Client: A lysine at the end of a helix faces my antibody Fv. The target is xanthine phosphoribosyltransferase from Lebetimonas: MKFYSYEEMKIDLEKNQIPKPDAIVAIIRGGMTLAHHLAEIFNIKDVFTINASSYDKTTKLSTPKVWNIPNLNNYQNILVVDDISDSGDTFIEVMKKLKEKYPEKIFKSISIFYKPTSKYKPDYYFHETKEWIEFFWEKY

My starting design is: VH: QVQLVESGGGVVQPGRSLRLSCAASGFTFSDYTMHWVRQAPGKGLEWVAVIMRYRGKKYYADSVKGRFTISRDNSKNTLYLQMNSLRAEDTAVYYCAREEPEPGSSASYFDIWGQGTMVTVSS VL: DIQMTQSPSTLSASVGDRVTITCRASQSVLNHLAWYQQKPGKAPKLLIYKASTLQSGVPLRFSGSGSGTEFTLTISSLQPDDFATYYCQQLYSIYTFGQGTKVEIK

Here is the predicted structure of the unmutated complex.
């Protein structure tokens, strides 16, 4: 198991030049911390959320449910944010739903970690990992 | 032709100051994170300092923190190391190095090194 | 700080030998590990990055493996040009080098 610290995140944000988007969409909850830090770096306030879950009550779904798709009518270049692309299912379904609703807009994806076994490789990621990750914001 | 050339080394007494320069050519200097790495005679490599390309953040090895300052002048394609309060243990060859990032991730490596400049701190 | 420990510190080998150098990290550096070659009086030269990716122009007899905390540099058949000191470096966080491994002629 690897612990991902706030200090490591600061260094990662300094190492990576990510093009400034018009808006950020955080996948809830995992994407919230990175999205906040990116918004501060980009100096933008147009930050939205989208929900996804692999369960409907007690039933495991073959594809994640996605809800609370934000109103993005005023934005062209959108950055979609999560903490890790693990199975890739969440990114696949979120990106699919966003592109279906807004076929003329440009969506790019980012996560802190990408597992090489994931079905979805983000457009940007800080690290490849095969290890289990504990994030500093999850420590209580 | 990508090149890094260090200068400004010499013999100085403990407690004195010295400023090293690293002249870059053959690439867009402002696009790269830059480092100082030192090597004491007969010893291994020791990372000293970095100045990040993106927002110019600086980090230092604990052994030099508070005494050394890394800086850059992108208009002159030059990296600097200001070394104050020098000690005998600072005696080393000082290299500048370019950090090449992998596109789309935090992965990187030092692909280009200068030939080094010798600093001797001796009474 | 992430400490990098190389072994052995020195090894003696003959031309044609298979040479293996190990590098251990005090905590996981994922795949953010590079290997450098240094000859006396010269600057280090990059051999391998991301633990296993060979730098352009480096002979195929060099290979790297490992992830997390344990890494290996292998020279499959040692050549006269390979007698040098080798360093690992982690670049996951604030950058640290191993202490070096000197490969000497037997």
């Amino acid at each position: 198991m690897k612990f991902y610290s706030y200090e490591e995140m600061k260094i990662d944000l300094e190492k990576n030049q990510i093009p400034k988007p018009d808006a950020i969409v955080a996948i809830i909850r995992g994407g919230m911390t990175l999205a906040h830090h990116l918004a501060e770096i980009f100096n933008i306030k147009d930050v939205f959320t989208i929900n996804a879950s692999s369960y409907d009550k007690t039933t495991k779904l073959s594809t994640p449910k996605v809800w609370n798709i934000p109103n993005l009518n005023n934005y062209q270049n959108i950055l979609v944010v999560d903490d890790i692309s693990d199975s890739g299912d969440t990114f696949i379904e979120v990106m699919k739903k966003l592109k279906e609703k807004y076929p003329e807009k440009i969506f790019k994806s980012i996560s802190i970690f990408y597992k090489p076994t994931s079905k979805y490789k983000p457009d940007y990621y800080f690290h490849e990992t095969k290890e289990w990750i504990e994030f500093f914001w999850e420590k209580y | 032709q990508v090149q890094l050339v260090e200068s400004g080394g010499g013999v100085v007494q403990p407690g004195r100051s010295l400023r090293l320069s690293c002249a870059a050519s053959g690439f867009t200097f402002s696009d790269y994170t830059m480092h100082w790495v030192r090597q004491a005679p007969g010893k291994g490599l020791e990372w000293v300092a970095v100045i990040m390309r993106y927002r110019g953040k600086k980090y230092y090895a604990d052994s030099v923190k508070g005494r050394f300052t890394i800086s850059r002048d992108n208009s002159k394609n030059t990296l600097y190391l200001q070394m104050n309060s020098l000690r005998a243990e600072d005696t080393a060859v000082y290299y500048c190095a370019r950090e090449e990032p992998e596109p789309g991730s935090s992965a990187s490596y030092f692909d280009i090194w200068g030939q080094g400049t010798m600093v001797t701190v001796s009474s | 700080d992430i400490q990098m420990t190389q072994s052995p510190s020195t090894l003696s080998a003959s031309v044609g030998d298979r040479v293996t150098i190990t590098c251990r990290a005090s905590q996981s550096v994922l795949n953010h590990l590079a290997w450098y070659q240094q000859k006396p009086g010269k600057a280090p030269k990059l051999l391998i990055y991301k633990a296993s990716t060979l730098q352009s122009g480096v002979p195929l007899r060099f290979s790297g493996s490992g992830s997390g905390t344990e890494f290996t540099l292998t020279i499959s058949s040692l050549q006269p040009d390979d007698f040098a000191t080798y360093y690992c470096q982690q670049l996951y966080s604030i950058y640290t080098f191993g202490q070096g491994t000197k490969v000497e002629i037997k």

Consultant: That lysine is K15. Target residues go unprefixed, H: and L: mark the antibody's heavy and light chains, and numbering is sequential along each. All structures and binding effects here are computed, not measured. Each trial is compared with the parent, the best design so far.

Client: Does the Fv bind better with H:Y54F+L:L91K?

Consultant: No, it is predicted to be far worse. In the parent, H:Y54 rests against Q17 and I41, and L:L91 makes a backbone hydrogen bond with K15. The variant has no reliable placement. A lysine near K15 may be repelled, though the mutations aren't separated.

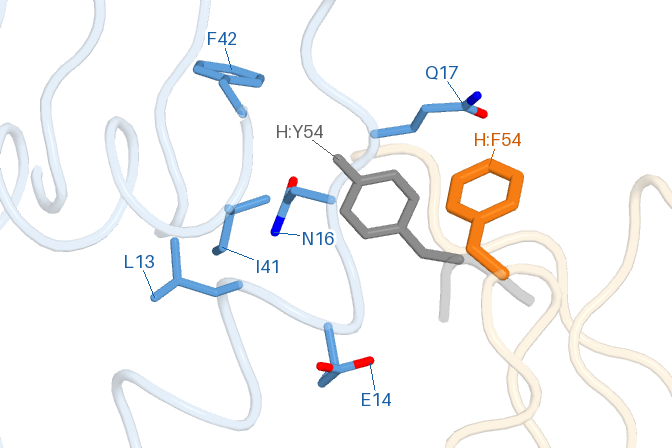
H:Y54F near Q17 and I41, overlaid on the parent's pose, with old side chains gray, new ones orange and target residues blue. In every panel, a dashed line is a polar contact in that particular model; the discussion ignores those that don't recur across predictions.

Client: What is the expected outcome of H:R53I+H:Y59S?

Consultant: Probably much diminished binding. H:R53 only grazes K15 and Q17, and H:Y59 grazes I11 and E14. Such light contacts don't explain why the variant cannot be placed with certainty.

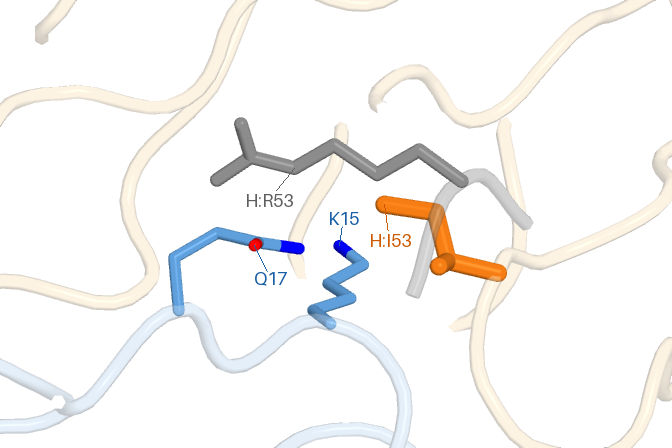
H:R53I beside K15 and Q17.

Client: If I tried H:S108E+L:Y92D, what would you anticipate?

Consultant: A steep predicted decline, with no dependable pose. H:S108 only brushes K15, but L:Y92 lies against K2, E8 and H127 and hydrogen-bonds to E8. Aspartate plausibly sacrifices that ring's surface while setting acid against acid.

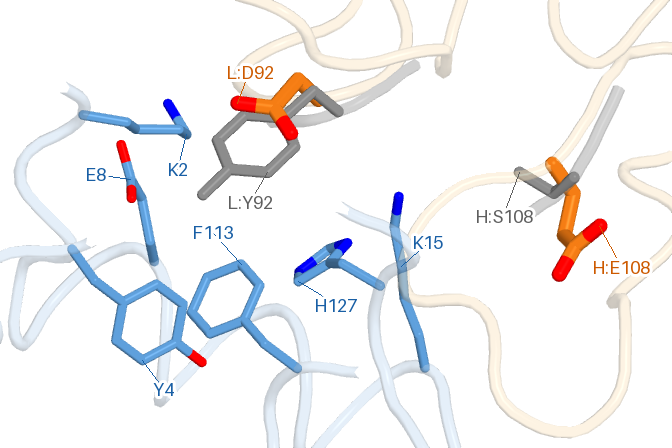
L:Y92D and H:S108E near K2, E8, K15 and H127, overlaid on the parent's pose.

Client: Does H:S105Y+L:I94E improve binding?

Consultant: No, the prediction is far worse, and the pose is uncertain. H:S105 sits against Y125 and L:I94 against I11. Tyrosine may crowd the first spot, or glutamate may suit the nonpolar second one poorly.

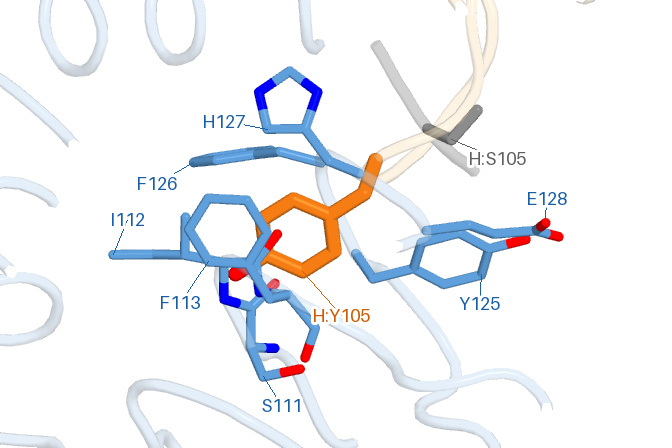
H:S105Y near Y125 and F126, overlaid on the parent's pose.

Client: What do you expect from H:M52F+H:Y54L?

Consultant: Probably improved binding, so this becomes the parent. In CDR-H2, H:F52 settles against I11 and E14, where methionine only skimmed the helix. H:L54 keeps Q17 and trades I41 for N16. H:R53 and H:R55 gain hydrogen bonds to the target's backbone, and H:E99 forms a salt bridge with K15. The fit along the helix seems to outweigh contacts that CDR-H3 loses at Y125 and F126.

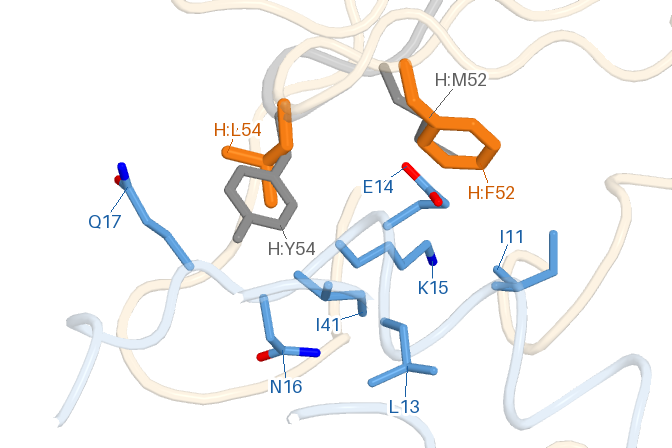
H:M52F and H:Y54L beside I11, E14, N16 and Q17.

Client: What would you anticipate from H:P101T+H:S105T+L:H32S+L:S93N?

Consultant: A predicted improvement, and all four carry forward. H:T105 firms up a faint contact with Y125, L:N93 does likewise at E8, and H:T101 just reaches K15. L:S32 gives up histidine's hydrogen bond to H127, so that bond appears dispensable. No single mutation can take the credit.

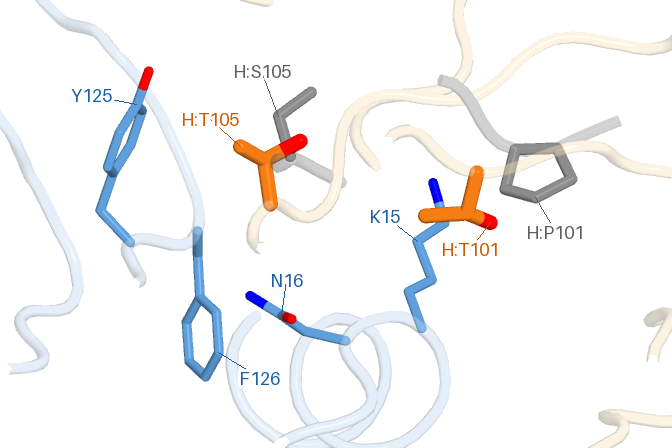
H:S105T and H:P101T near K15, N16 and Y125.

Client: Is binding better with H:F52L+H:K57L+H:G104F+H:T105S?

Consultant: No, it is modelled as worse. H:L52 keeps E14 but loses I11, while H:L57 and H:S105 retain the old contacts. H:F104 reaches Y124 but drops the backbone bond to N16, and H:R53 loses its bonds to K15 and Q17. Those losses may outweigh the added aromatic contact.

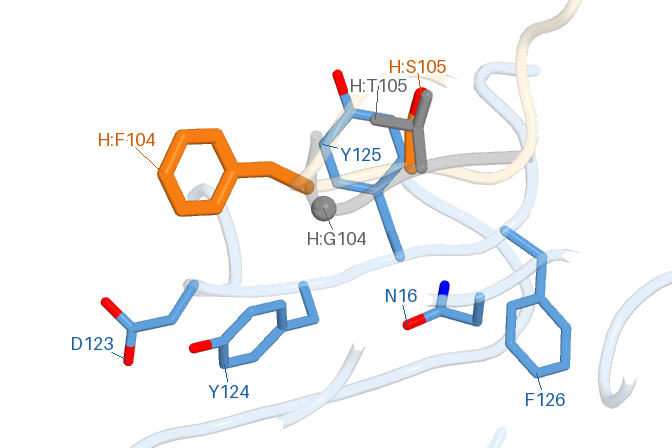
H:G104F and H:T105S near N16, Y124 and Y125.

Client: What is the expected outcome of H:T105V+L:Q27G+L:S28N+L:S32R?

Consultant: Probably diminished binding. H:V105 stays on Y125 and adds a backbone bond to N16, L:N28 preserves bonds to K2 and E131, and L:R32 bonds to F126 and H127. L:G27 sheds only faint contacts. These changes don't explain the decline, though lost CDR-H2 contacts with L13, E14 and Q17 might.

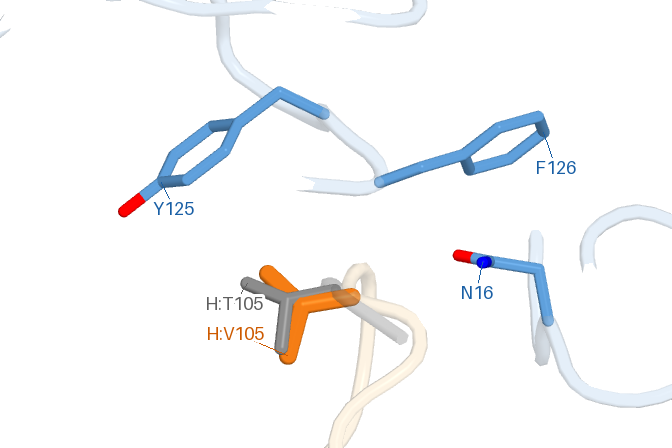
H:T105V beside N16, Y125 and F126.

Client: If I tried H:F52H+H:R55T, what would follow?

Consultant: A predicted decline. H:H52 hydrogen-bonds to the E14 backbone but leaves I11. H:T55 forfeits arginine's salt bridge with E14, its bond to the L13 backbone and its contact with I41. H:K57 now pairs with E14, apparently without compensating. Threonine is likely too short to bridge this surface.

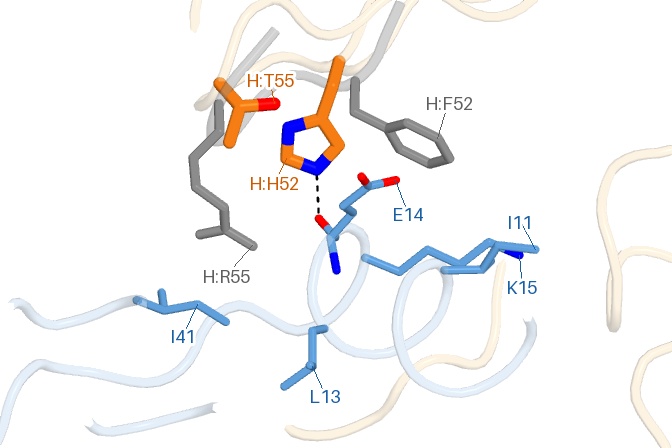
H:F52H and H:R55T near I11, L13, E14 and I41.

Client: Does H:F52L+H:Y59W+L:L30R+L:S32V bind better?

Consultant: No, far worse by prediction, with no trustworthy pose. In the parent, H:F52 and H:Y59 cover I11, L:S32 skims H127, and L:L30 nestles among K2, F113, H127, T129 and E131. Arginine may fit that niche badly, but both contacts with I11 are altered too.

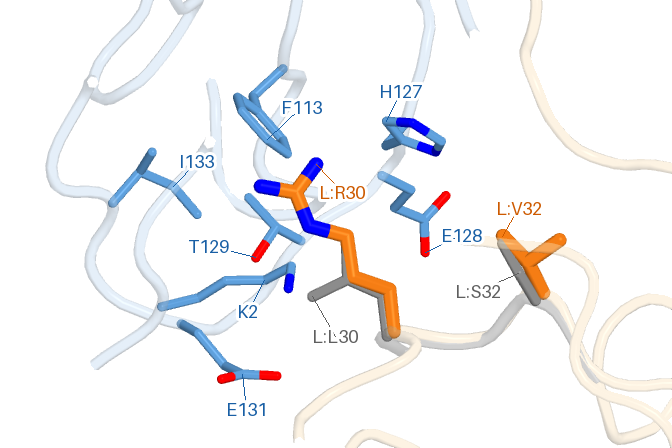
L:L30R and L:S32V near K2, F113 and H127, overlaid on the parent's pose.

Client: What do you expect of H:S106V+L:L30Y?

Consultant: Probably diminished binding. H:V106 still touches K15 and F126, but lacks the hydroxyl that bonds to D12 and also loses the backbone bond with F126. L:Y30 keeps K2, F113 and H127 while losing T129 and E131. Both sites may prefer their smaller residues.

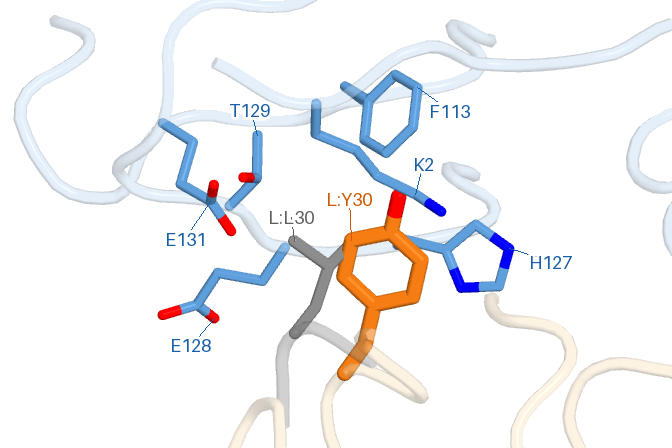
L:L30Y near K2, F113, H127, T129 and E131.

Client: What would you anticipate with L:Y92W+L:Y95E?

Consultant: Essentially no predicted change, so the parent stays. L:W92 keeps tyrosine's contacts and extends to Y4 and F113. L:E95 replaces a ring lying against K15 with a salt bridge. That bridge may merely offset the lost ring, since exposed charges pay to shed water.

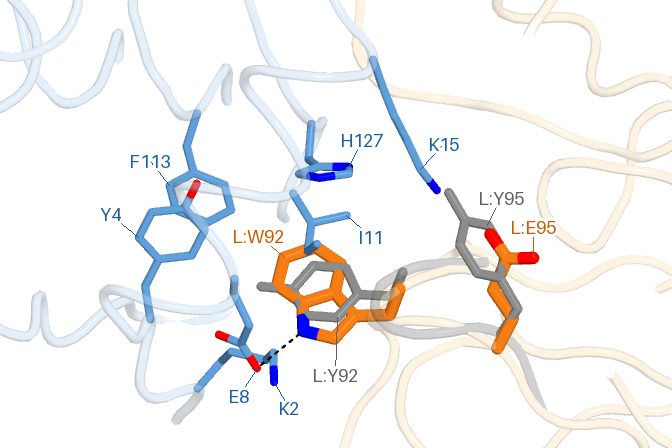
L:Y92W and L:Y95E near Y4, E8, K15 and F113.

Client: Does H:G104N+H:A107V+L:L91S+L:I94L bind better?

Consultant: Yes, it is predicted to, and it becomes the parent. H:N104 keeps glycine's backbone bonds with N16 and Y125, touches Y124 and hydrogen-bonds to the D123 backbone. H:V107 only brushes F126 and H127, L:S91 keeps the backbone bond to K15, and L:L94 stays on I11. H:E99 loses its salt bridge. Asparagine's added contacts are a plausible cause of the gain, but aren't isolated.

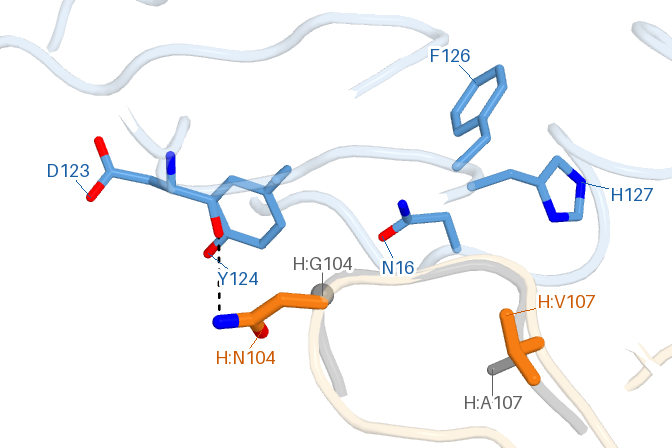
H:G104N and H:A107V near N16, D123, Y124 and F126.

Client: What is the expected outcome of H:K57R+H:E99T+L:N31D+L:Y95V?

Consultant: Probably diminished binding. H:R57 adds a salt bridge with E14, but L:V95 no longer touches K15, and H:T99 and L:D31 lose faint contacts with K15 and E128. H:T101 and H:S108 also stop resting against K15. Uncovering that lysine seems to cost more than the bridge returns.

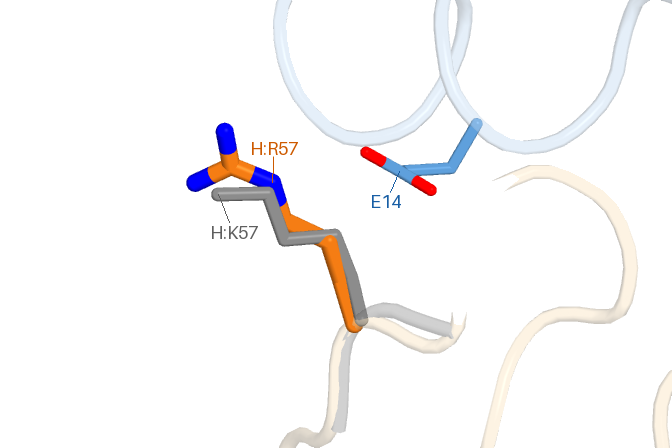
H:K57R beside E14.

Client: Which design is best overall?

Consultant: The one from trial 13, predicted to bind far better than the start, with a confidently modelled interface: VH: QVQLVESGGGVVQPGRSLRLSCAASGFTFSDYTMHWVRQAPGKGLEWVAVIFRLRGKKYYADSVKGRFTISRDNSKNTLYLQMNSLRAEDTAVYYCAREETEPNTSVSYFDIWGQGTMVTVSS VL: DIQMTQSPSTLSASVGDRVTITCRASQSVLNSLAWYQQKPGKAPKLLIYKASTLQSGVPLRFSGSGSGTEFTLTISSLQPDDFATYYCQQSYNLYTFGQGTKVEIK

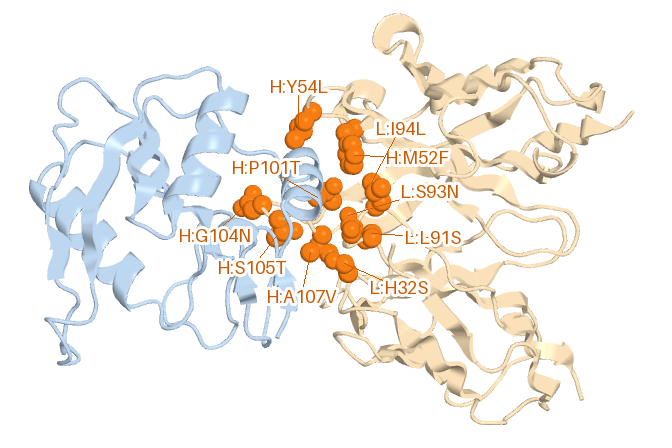
The final complex, target pale blue and binder pale orange, with side chains that differ from the start as orange spheres.

Client: What does this target want from a binder?

Consultant: Along the helix, the predictions favor phenylalanine at H:52 and a branched nonpolar residue at L:94 against I11, leucine at H:54, and arginine at H:55 reaching E14. They favor keeping K15 surrounded, with L:Y95 against it or possibly glutamate pairing with it.

At the loop from D123 to F126, they favor compact polar residues: H:N104, H:T105 and H:S106. Near K2 and H127, they favor leucine at L:30 and an aromatic ring at L:92.

They disfavor designs with charges at L:30, L:91, L:92 or L:94, large rings at H:104 or H:105, or new polar bonds bought by uncovering I11 or K15. Every mutation comes in a group, so these preferences remain inferences.